Side-chain replacements in a nanobody directed against a cyclase

Cyclase target: MAYIYARHEVESYERWERVHEANAETRAAHGSLGSTVYRPTRGRDEAGTEVVLVVLEVADDRLDEMLAYSRSSELRETMEAAGVVGIRDSAVVEKVHEMDA

Starting nanobody: QVQLVESGGGPVEAGGSLRLSCAASGRTSDIQSMAWFRQAPGKEREFLSVLYLSSGRTSIADSVKGRFTMSRDPAKITVYLQMNGLKPEDTAVYYCAAYWWVEDDDGGLVYWLQDWGQGTQVTVSS

The two are predicted to dock like this:
């Protein structure tokens, strides 16, 4: 199981959410198994926009396909429609620990 | 390197208009979008508008919709912020930002990184 983390600076969470939901089938076609989305409510943030933190779960054997989709003009147009302004932090990540506090 | 230079700020009476310009120079071919922000004294920086260069699509923040309009010069990488019906609460330093499409050769990731201009002061008197 591979994961992609991205921090999106967006014009509006509501607009971003609608497009994110509408794009679910396309993400699944490129290997997405699901997504978890967070919004910061406290903390130091100098974005000037709303912020969305996204973790995509991707099938291990389809990570490169998902990354190729992320570089596509199709996704770029979708992000513009979703009101994405900036993506200044992103990584392919691994879940290495999980614990009940 | 890319330079962003804002201009067109200054004093203006309430109800008046100003047009801000932001000119980009240097390596401008990779600019994905340009945006306007402002920061009033003692306040956090506030997003105002964005223009996506390839599509020409623009958006304006609700707080200034109907009064502010963003546009570009089709011949060069210059964007404008037309500000009408100015109020004392619009007093701020106005910043231009540019966002860059950057592909990470090793990781395969895409970033929309940002650079800022130095800002231009707008002061609205009553």
């Amino acid at each position: 199981m591979a994961y992609i983390y991205a921090r999106h600076e967006v014009e509006s969470y509501e607009r971003w959410e609608r497009v994110h939901e509408a794009n679910a089938e396309t993400r699944a076609a490129h290997g997405s198994l699901g997504s978890t989305v967070y919004r910061p409510t406290r903390g130091r943030d100098e974005a000037g926009t709303e912020v969305v933190l996204v973790v995509l779960e991707v099938a291990d054997d389809r990570l490169d396909e998902m990354l190729a989709y992320s570089r596509s003009s199709e996704l770029r147009e979708t992000m513009e429609a979703a009101g994405v302004v900036g993506i200044r932090d992103s990584a392919v990540v691994e879940k290495v620990h999980e614990m009940d506090a | 390197q890319v330079q962003l230079v804002e201009s067109g700020g200054g004093p203006v009476e309430a109800g008046g208009s100003l047009r801000l310009s932001c000119a980009a120079s240097g390596r401008t071919s990779d600019i994905q979008s340009m945006a306007w922000f402002r920061q009033a004294p003692g306040k956090e920086r506030e997003f105002l508008s964005v223009l996506y260069l390839s599509s020409g699509r623009t958006s304006i923040a609700d707080s200034v919709k109907g009064r502010f309009t963003m546009s570009r010069d089709p011949a060069k990488i210059t964007v404008y912020l037309q500000m009408n019906g100015l109020k004392p609460e619009d007093t701020a330093v106005y910043y231009c930002a540019a966002y860059w499409w950057v592909e990470d050769d090793d990781g395969g990731l895409v970033y929309w990184l940002q650079d800022w201009g130095q800002g231009t002061q707008v002061t609205v008197s009553s």

The site on the cyclase included a strand running from Val85 to Val92, helices bearing Arg71, Arg76, Met79 and Glu80, and loops bearing Glu11 and Thr49. The nanobody laid its third binding loop, CDR3, along the strand, while CDR1 and CDR2 approached Glu80 and its framework covered Thr49. Residues are numbered sequentially along each chain, without an antibody numbering scheme.

All structures and binding effects described here were computed, and none was measured. Each mutant of the nanobody was compared with the baseline, the best design up to that point.

The first mutant carried Trp112→Ile in CDR3. The tryptophan had rested against the target's Met79 and Val84 through Ile87, with a main-chain hydrogen bond to Ile87. The modelled interface improved, and this mutant became the baseline. Isoleucine kept that bond and the packing on Val85 through Ile87, while the binder's Trp101 now reached the target's Met79. A smaller, β-branched side chain probably suited the strand pairing and left room for its neighbors.

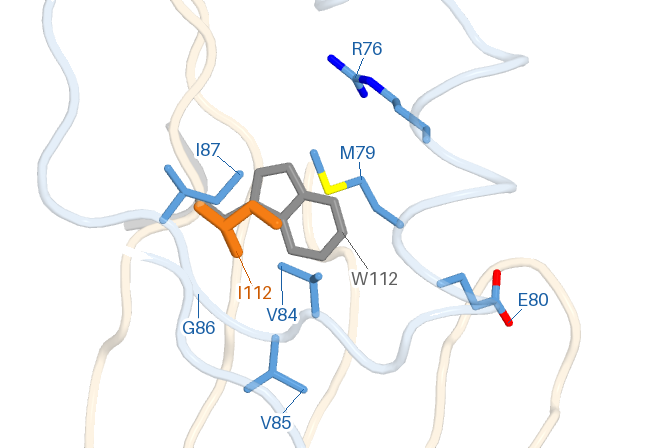
Trp112→Ile beside target Met79 and Val84 through Ile87, with the old side chain gray, the new one orange and target residues blue. Here and below, any dashes link polar atoms that lie close in one sampled model; the text goes by what most predictions agree on, which may be fewer bonds.

The next mutant combined Arg57→Lys in CDR2 with Gly107→Trp in CDR3. The arginine had formed salt bridges with the target's Glu11 and Glu80 but lay near the like charge of Arg15; the glycine had grazed the target's Leu67. Predicted affinity was essentially unchanged, and the baseline stood. Lysine lost the salt bridges, and tryptophan added no real packing. Relief from repulsion may have offset the lost attraction.

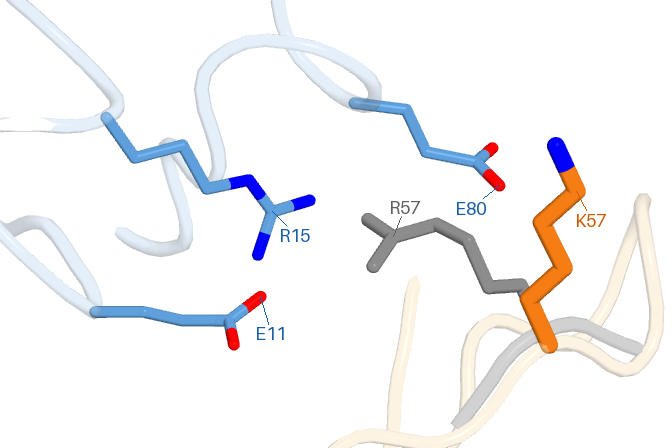
Arg57→Lys near target Glu11, Arg15 and Glu80.

Tyr111→Leu replaced a CDR3 residue that lay on the target's Ile87, Asp89 and Ser90 and hydrogen-bonded to the Ser90 backbone. There was no clear predicted gain or loss, so tyrosine stayed. Leucine covered the same residues without the hydrogen bond, suggesting that the bond contributed little.

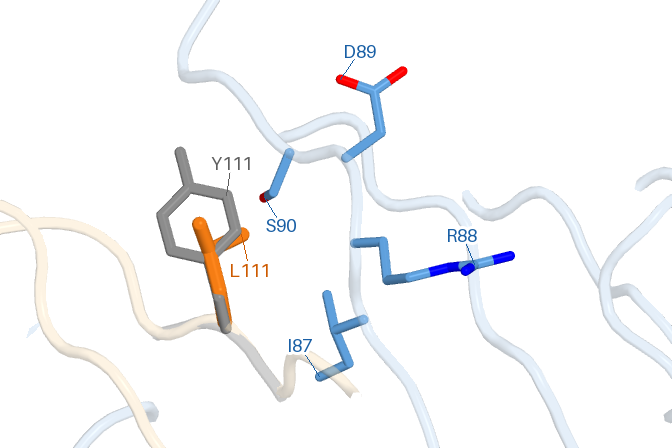
Tyr111→Leu along target Ile87 through Ser90.

Arg57→Lys was then paired with Leu109→Ile in CDR3. Arg57 had bridged the target's glutamates, and Leu109 had nestled against its Ala91 and Val92. The modelled interface deteriorated sharply, and the pair was discarded. Ile109 lay against the target's Arg71 instead, and the binder's Val50 and Tyr52 lost contacts with Glu11. Since Lys57 had been tolerated earlier, the likelier cause was isoleucine, whose branch near the backbone may have fitted poorly.

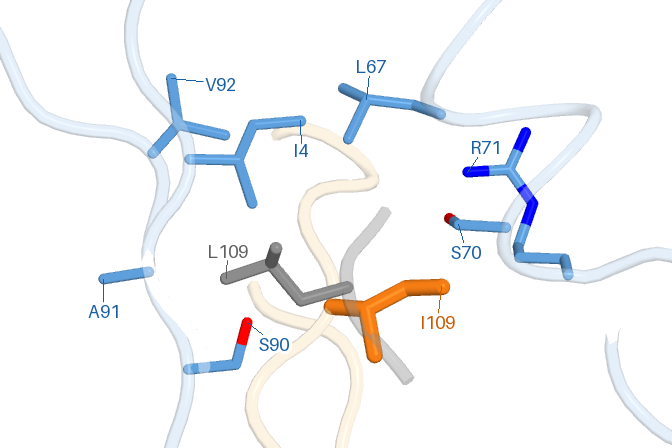
Leu109→Ile among target Leu67, Arg71, Ala91 and Val92.

Another mutant brought together Ser33→Val in CDR1 and Tyr99→His, Gly107→Leu and Val110→Leu in CDR3. Tyr99 had covered the target's Val85 and Gly86, Val110 had leaned on Arg71, and Ser33 and Gly107 had only brushed Val85 and Leu67, respectively. The predicted loss was large, and the baseline was kept. No reliable binding geometry emerged. Histidine may have covered the strand less well than tyrosine, but no single replacement could be blamed.

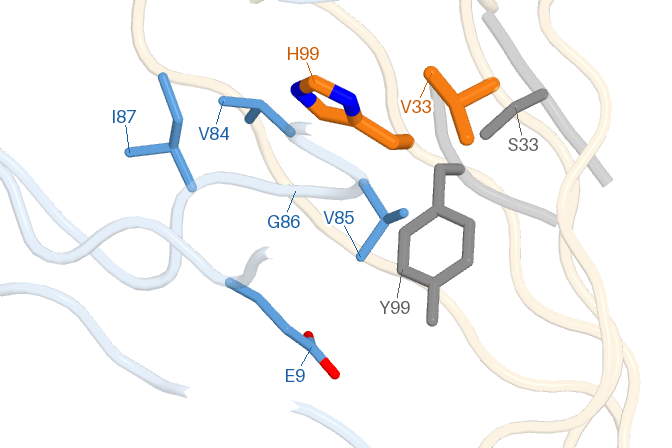
Tyr99→His and Ser33→Val near target Glu9, Val85 and Gly86.

Tyr52→Phe removed a CDR2 hydroxyl group. The tyrosine had hydrogen-bonded to the target's Glu11 and lain against Glu11, Glu80 and Val85. Predicted affinity held level, and the replacement was not adopted. Phenylalanine lost Glu11 but contacted Glu80, Gly83 and Val85, so the ring apparently mattered more than its hydroxyl.

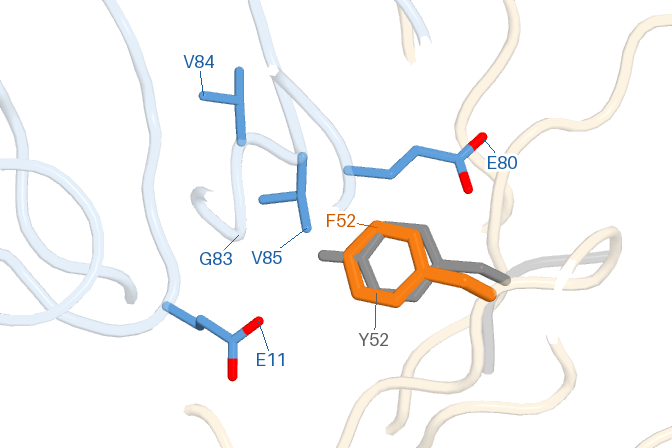
Tyr52→Phe among target Glu11, Glu80, Gly83 and Val85.

Gly108→Arg added a long, charged side chain where the CDR3 backbone had hydrogen-bonded to the target's Arg71. It was predicted to destabilize the complex severely and was dropped. The mutant could not be placed on the target with confidence. Repulsion from Arg71 was one possible cause, and the loss of a backbone shape available to glycine was another.

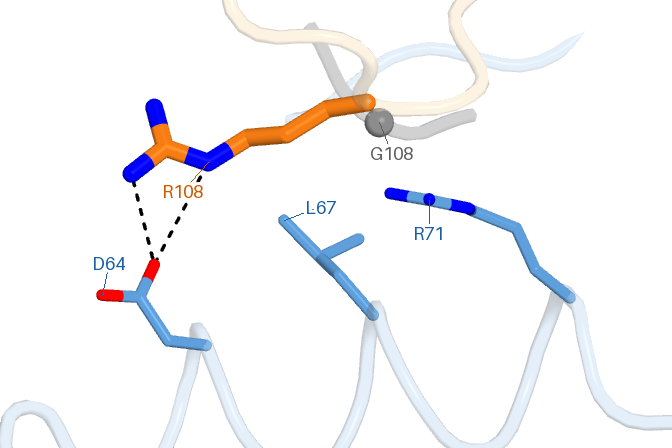
Gly108→Arg near target Asp64, Leu67 and Arg71.

Ser33→Ile was combined with Val50→Trp, Tyr52→Thr and Ser59→Tyr in CDR2. Ser33 had skimmed the target's Val85, while the other three had all met Glu11, Tyr52 and Ser59 through hydrogen bonds. Predicted affinity decreased steeply, leaving the baseline in place. The model gave no dependable arrangement for the complex. Enlarging two small residues while removing the tyrosine ring plausibly spoiled the fit around Glu11.

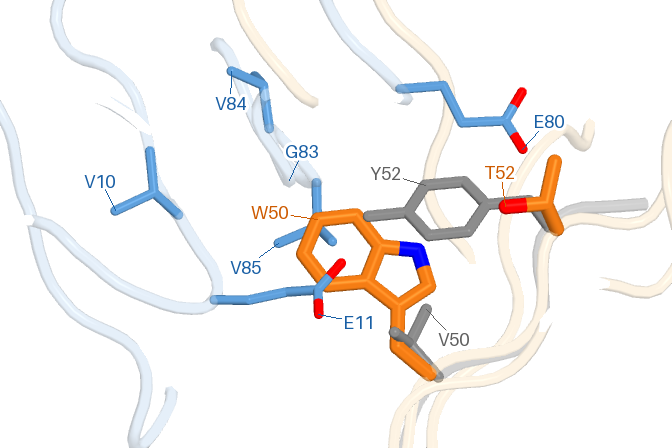
Tyr52→Thr and Val50→Trp, laid onto the baseline's pose, near target Glu11, Glu80 and Val85.

In CDR1, Ile31→Leu accompanied Gln32→Tyr. The isoleucine had made no lasting contact, and the glutamine had hydrogen-bonded to the backbone of the target's Val84. The result was a predicted gain, and both replacements entered the baseline. The Leu31 backbone bonded to the target's Arg76, while Tyr32 lay against Arg76 and Glu80 and bonded to the backbones of Glu80 and Val84. These contacts apparently outweighed the salt bridges lost by the binder's Arg57 and Glu103, although the credit could not be divided between the replacements.

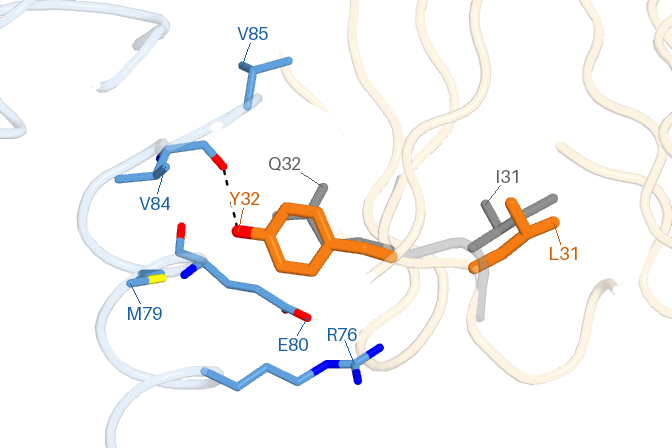
Gln32→Tyr and Ile31→Leu beside target Arg76, Glu80 and Val84.

The following mutant joined Ser54→Lys in CDR2 to Val110→Pro, Tyr111→Leu and Gln114→Pro in CDR3. Ser54 had scarcely reached the target's Glu80, Val110 had lain on Arg71, Tyr111 had covered Asp89 and Ser90, and Gln114 had hydrogen-bonded to Arg88. Together they were predicted to stabilize the complex, and all were carried forward.

Lys54 reached the target's Arg76 and Glu77, and Pro110 met Ser70 while its backbone bonded to Ser90. Leu111 covered Ile87, Asp89 and Ser90, and Pro114 rested on Arg88. The prolines may have stiffened the loop in a suitable shape. Leu111 alone had earlier been neutral, but the other replacements were not separated.

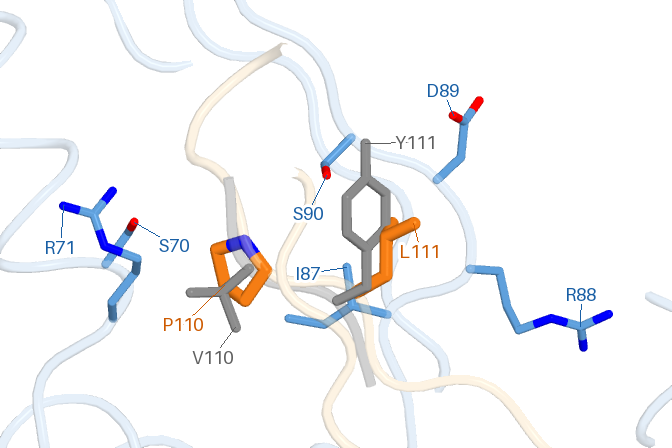
Tyr111→Leu and Val110→Pro near target Ser70, Arg71 and Ile87 through Ser90.

Leu31→Val, Tyr52→Asp, Tyr99→Ser and Ile112→Leu were then made together. Leu31 had bonded to the target's Arg76, Tyr52 to Glu11 and Gly83, Tyr99 to Glu9, and Ile112 to Ile87. The modelled interface deteriorated greatly, and none was retained. With no trustworthy structure, the cause could only be inferred: two aromatic rings had been removed, and aspartate brought negative charge toward the target's Glu11 and Glu80.

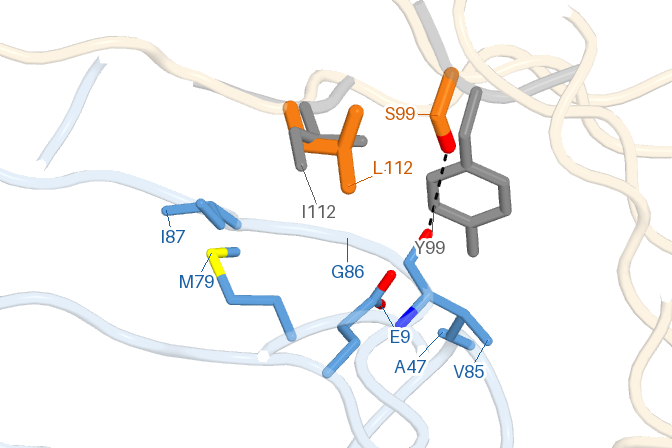
Ile112→Leu and Tyr99→Ser near target Glu9 and Val85 through Ile87.

A further mutant carried Ser33→Pro, Tyr99→Lys, Leu109→Ile and Pro110→Gly. Ser33 had lain at the edge of the target's Val85, and Tyr99 against Glu9, Val85 and Gly86. Leu109 had sat among Ile4, Leu67 and Ser90 through Val92, with Pro110 against Ser70. A large predicted loss ruled out the set. Its position on the target was uncertain. The result agreed with earlier losses involving Ile109 or removal of Tyr99, although altered backbone flexibility could also have contributed.

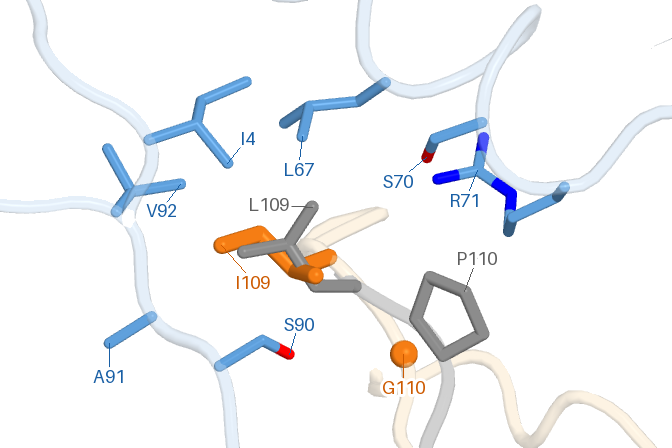
Leu109→Ile and Pro110→Gly near target Ile4, Leu67, Ser70 and Val92.

Leu111→His put a polar ring where leucine had covered the target's Ile87, Asp89 and Ser90. The modelled interface was about as good as before, and leucine remained. Histidine gave up Ile87 but hydrogen-bonded to the Ser90 backbone, as tyrosine had. This position seemed to accept varied chemistry.

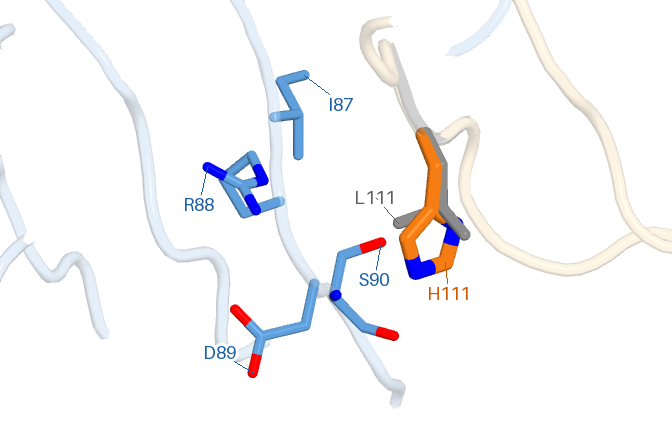
Leu111→His along target Ile87 through Ser90.

Gly108→Pro returned to the glycine whose backbone bonded to the target's Arg71. Predicted affinity decreased, so glycine was kept. The bond disappeared, the binder's Leu109 slipped off the target's Ala91 and Val92, and Pro110 left Ser70. As both proline and arginine were unfavorable here, the loop probably depended on glycine's small size or conformational freedom.

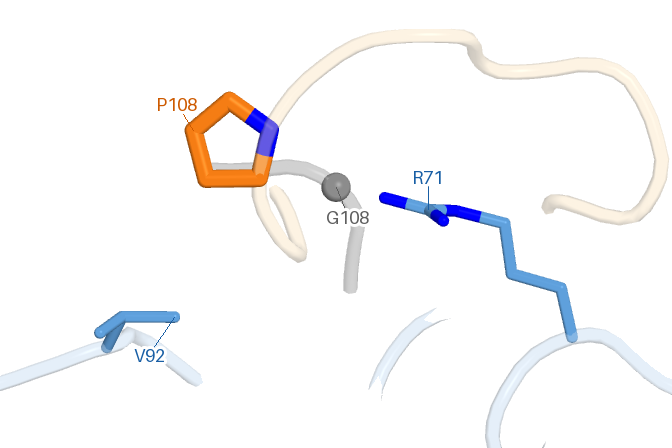
Gly108→Pro near target Arg71 and Val92.

Arg57→Asp reversed the charge of a residue that by now merely lay near the target's Arg15. It had no appreciable predicted effect and was not taken up. Aspartate removed the like-charge pairing but found no steady partner, suggesting that this position was peripheral.

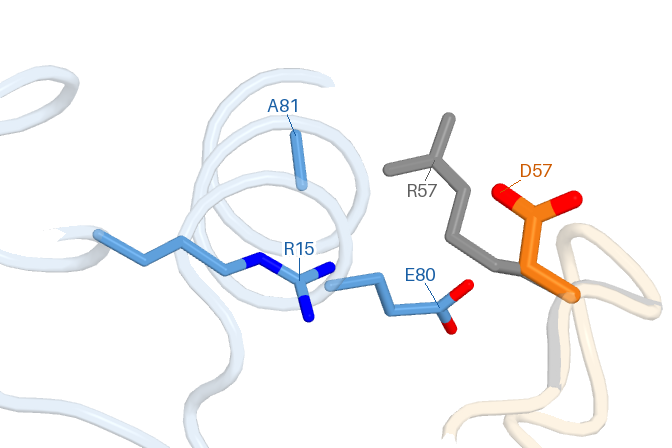
Arg57→Asp near target Arg15, Glu80 and Ala81.

Tyr32→Phe was tested with Ile112→Phe. The tyrosine had contacted the target's Arg76, Glu80, Val84 and Val85 and bonded to the Val84 backbone; the isoleucine had lain on Gly86 and Ile87. The pair was predicted to destabilize the complex and was set aside. Phe32 lost the hydrogen bond and both valines, while Phe112 reached Met79 and Val84 much as tryptophan had. Either the missing hydroxyl or the renewed bulk could have been responsible.

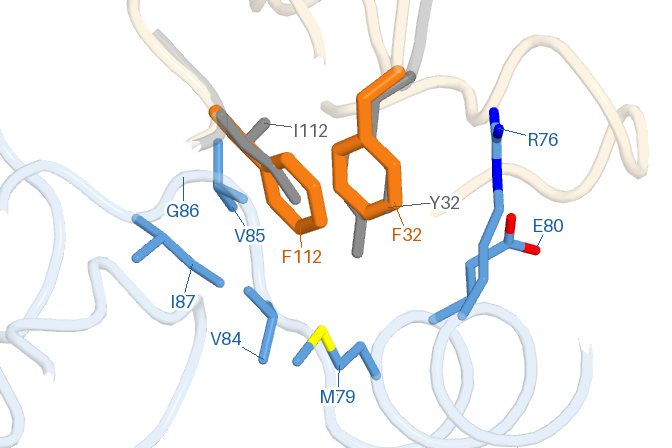
Ile112→Phe and Tyr32→Phe near target Arg76, Met79, Glu80 and Val84 through Ile87.

Ser33→Ala was paired with Val102→Phe in CDR3. The serine had just reached the target's Val85, and the valine had no consistent contact. Predicted affinity barely moved, and the baseline continued. Neither new side chain engaged the target, which probably explained the indifference.

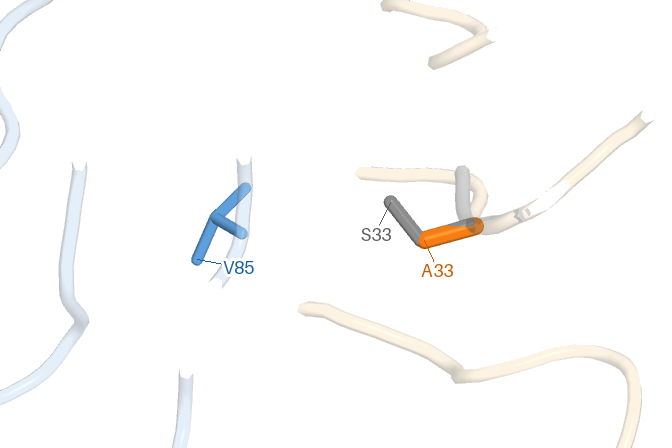
Ser33→Ala beside target Val85.

Lys54→Arg, Glu103→Ile, Gly107→Thr and Leu111→Gln formed another mutant. Lys54 had lain on the target's Arg76 and Glu77, Glu103 on Arg71, and Leu111 on Ile87, Asp89 and Ser90, while Gly107 had grazed Leu67 and Val92. The modelled interface neither improved nor deteriorated noticeably, and the baseline stood. Arg54 hydrogen-bonded to the target's Ser73 but approached the like charge of Arg76. Ile103 still rested on Arg71, and Thr107 and Gln111 made only glancing contacts. Small gains and losses may have cancelled.

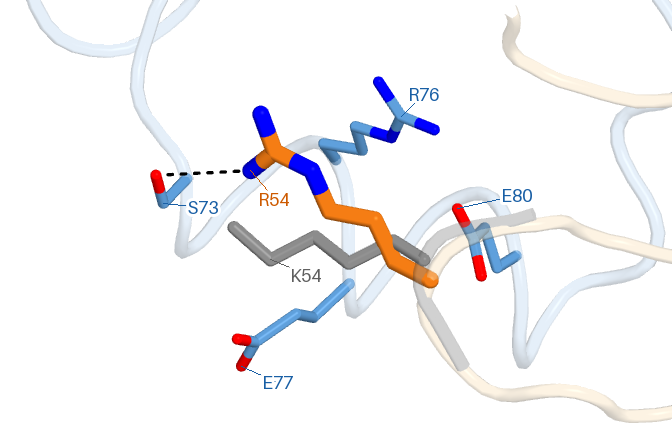
Lys54→Arg near target Ser73, Arg76, Glu77 and Glu80.

The best design overall carried Ile31→Leu, Gln32→Tyr, Ser54→Lys, Val110→Pro, Tyr111→Leu, Trp112→Ile and Gln114→Pro. Its interface was modelled with confidence and represented a large predicted gain over the starting nanobody.

Final nanobody: QVQLVESGGGPVEAGGSLRLSCAASGRTSDLYSMAWFRQAPGKEREFLSVLYLKSGRTSIADSVKGRFTMSRDPAKITVYLQMNGLKPEDTAVYYCAAYWWVEDDDGGLPLILPDWGQGTQVTVSS

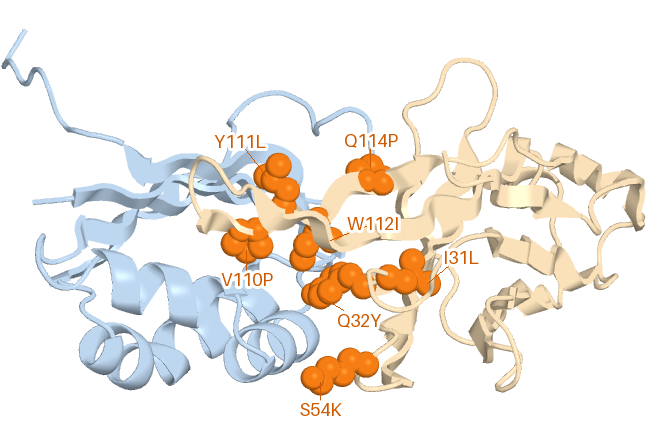
The whole final complex, with the target pale blue, the binder pale orange and side chains differing from the start shown as orange spheres.

For this cyclase, the predictions favored a CDR3 paired with the target strand at Ile87, using isoleucine at binder position 112 in preference to a large aromatic residue. They favored glycine at 108 beside the target's Arg71 and leucine at 109 against Leu67, Ala91 and Val92. Prolines at 110 and 114 and lysine at 54 were favored as a group. Rings carried much of the remaining interface: the binder's Tyr32, introduced with Leu31, against Arg76, Glu80 and Val84; tyrosine or phenylalanine at 52 beside Glu80; and Tyr99 over Val85 and Gly86. Binder positions 57, 102, 107 and 111 appeared permissive. The predictions argued against replacing Gly108 and, less directly because those replacements came in combinations, against isoleucine at 109, loss of the ring at 52 or 99, and bulky residues at 50 and 59 around the target's Glu11.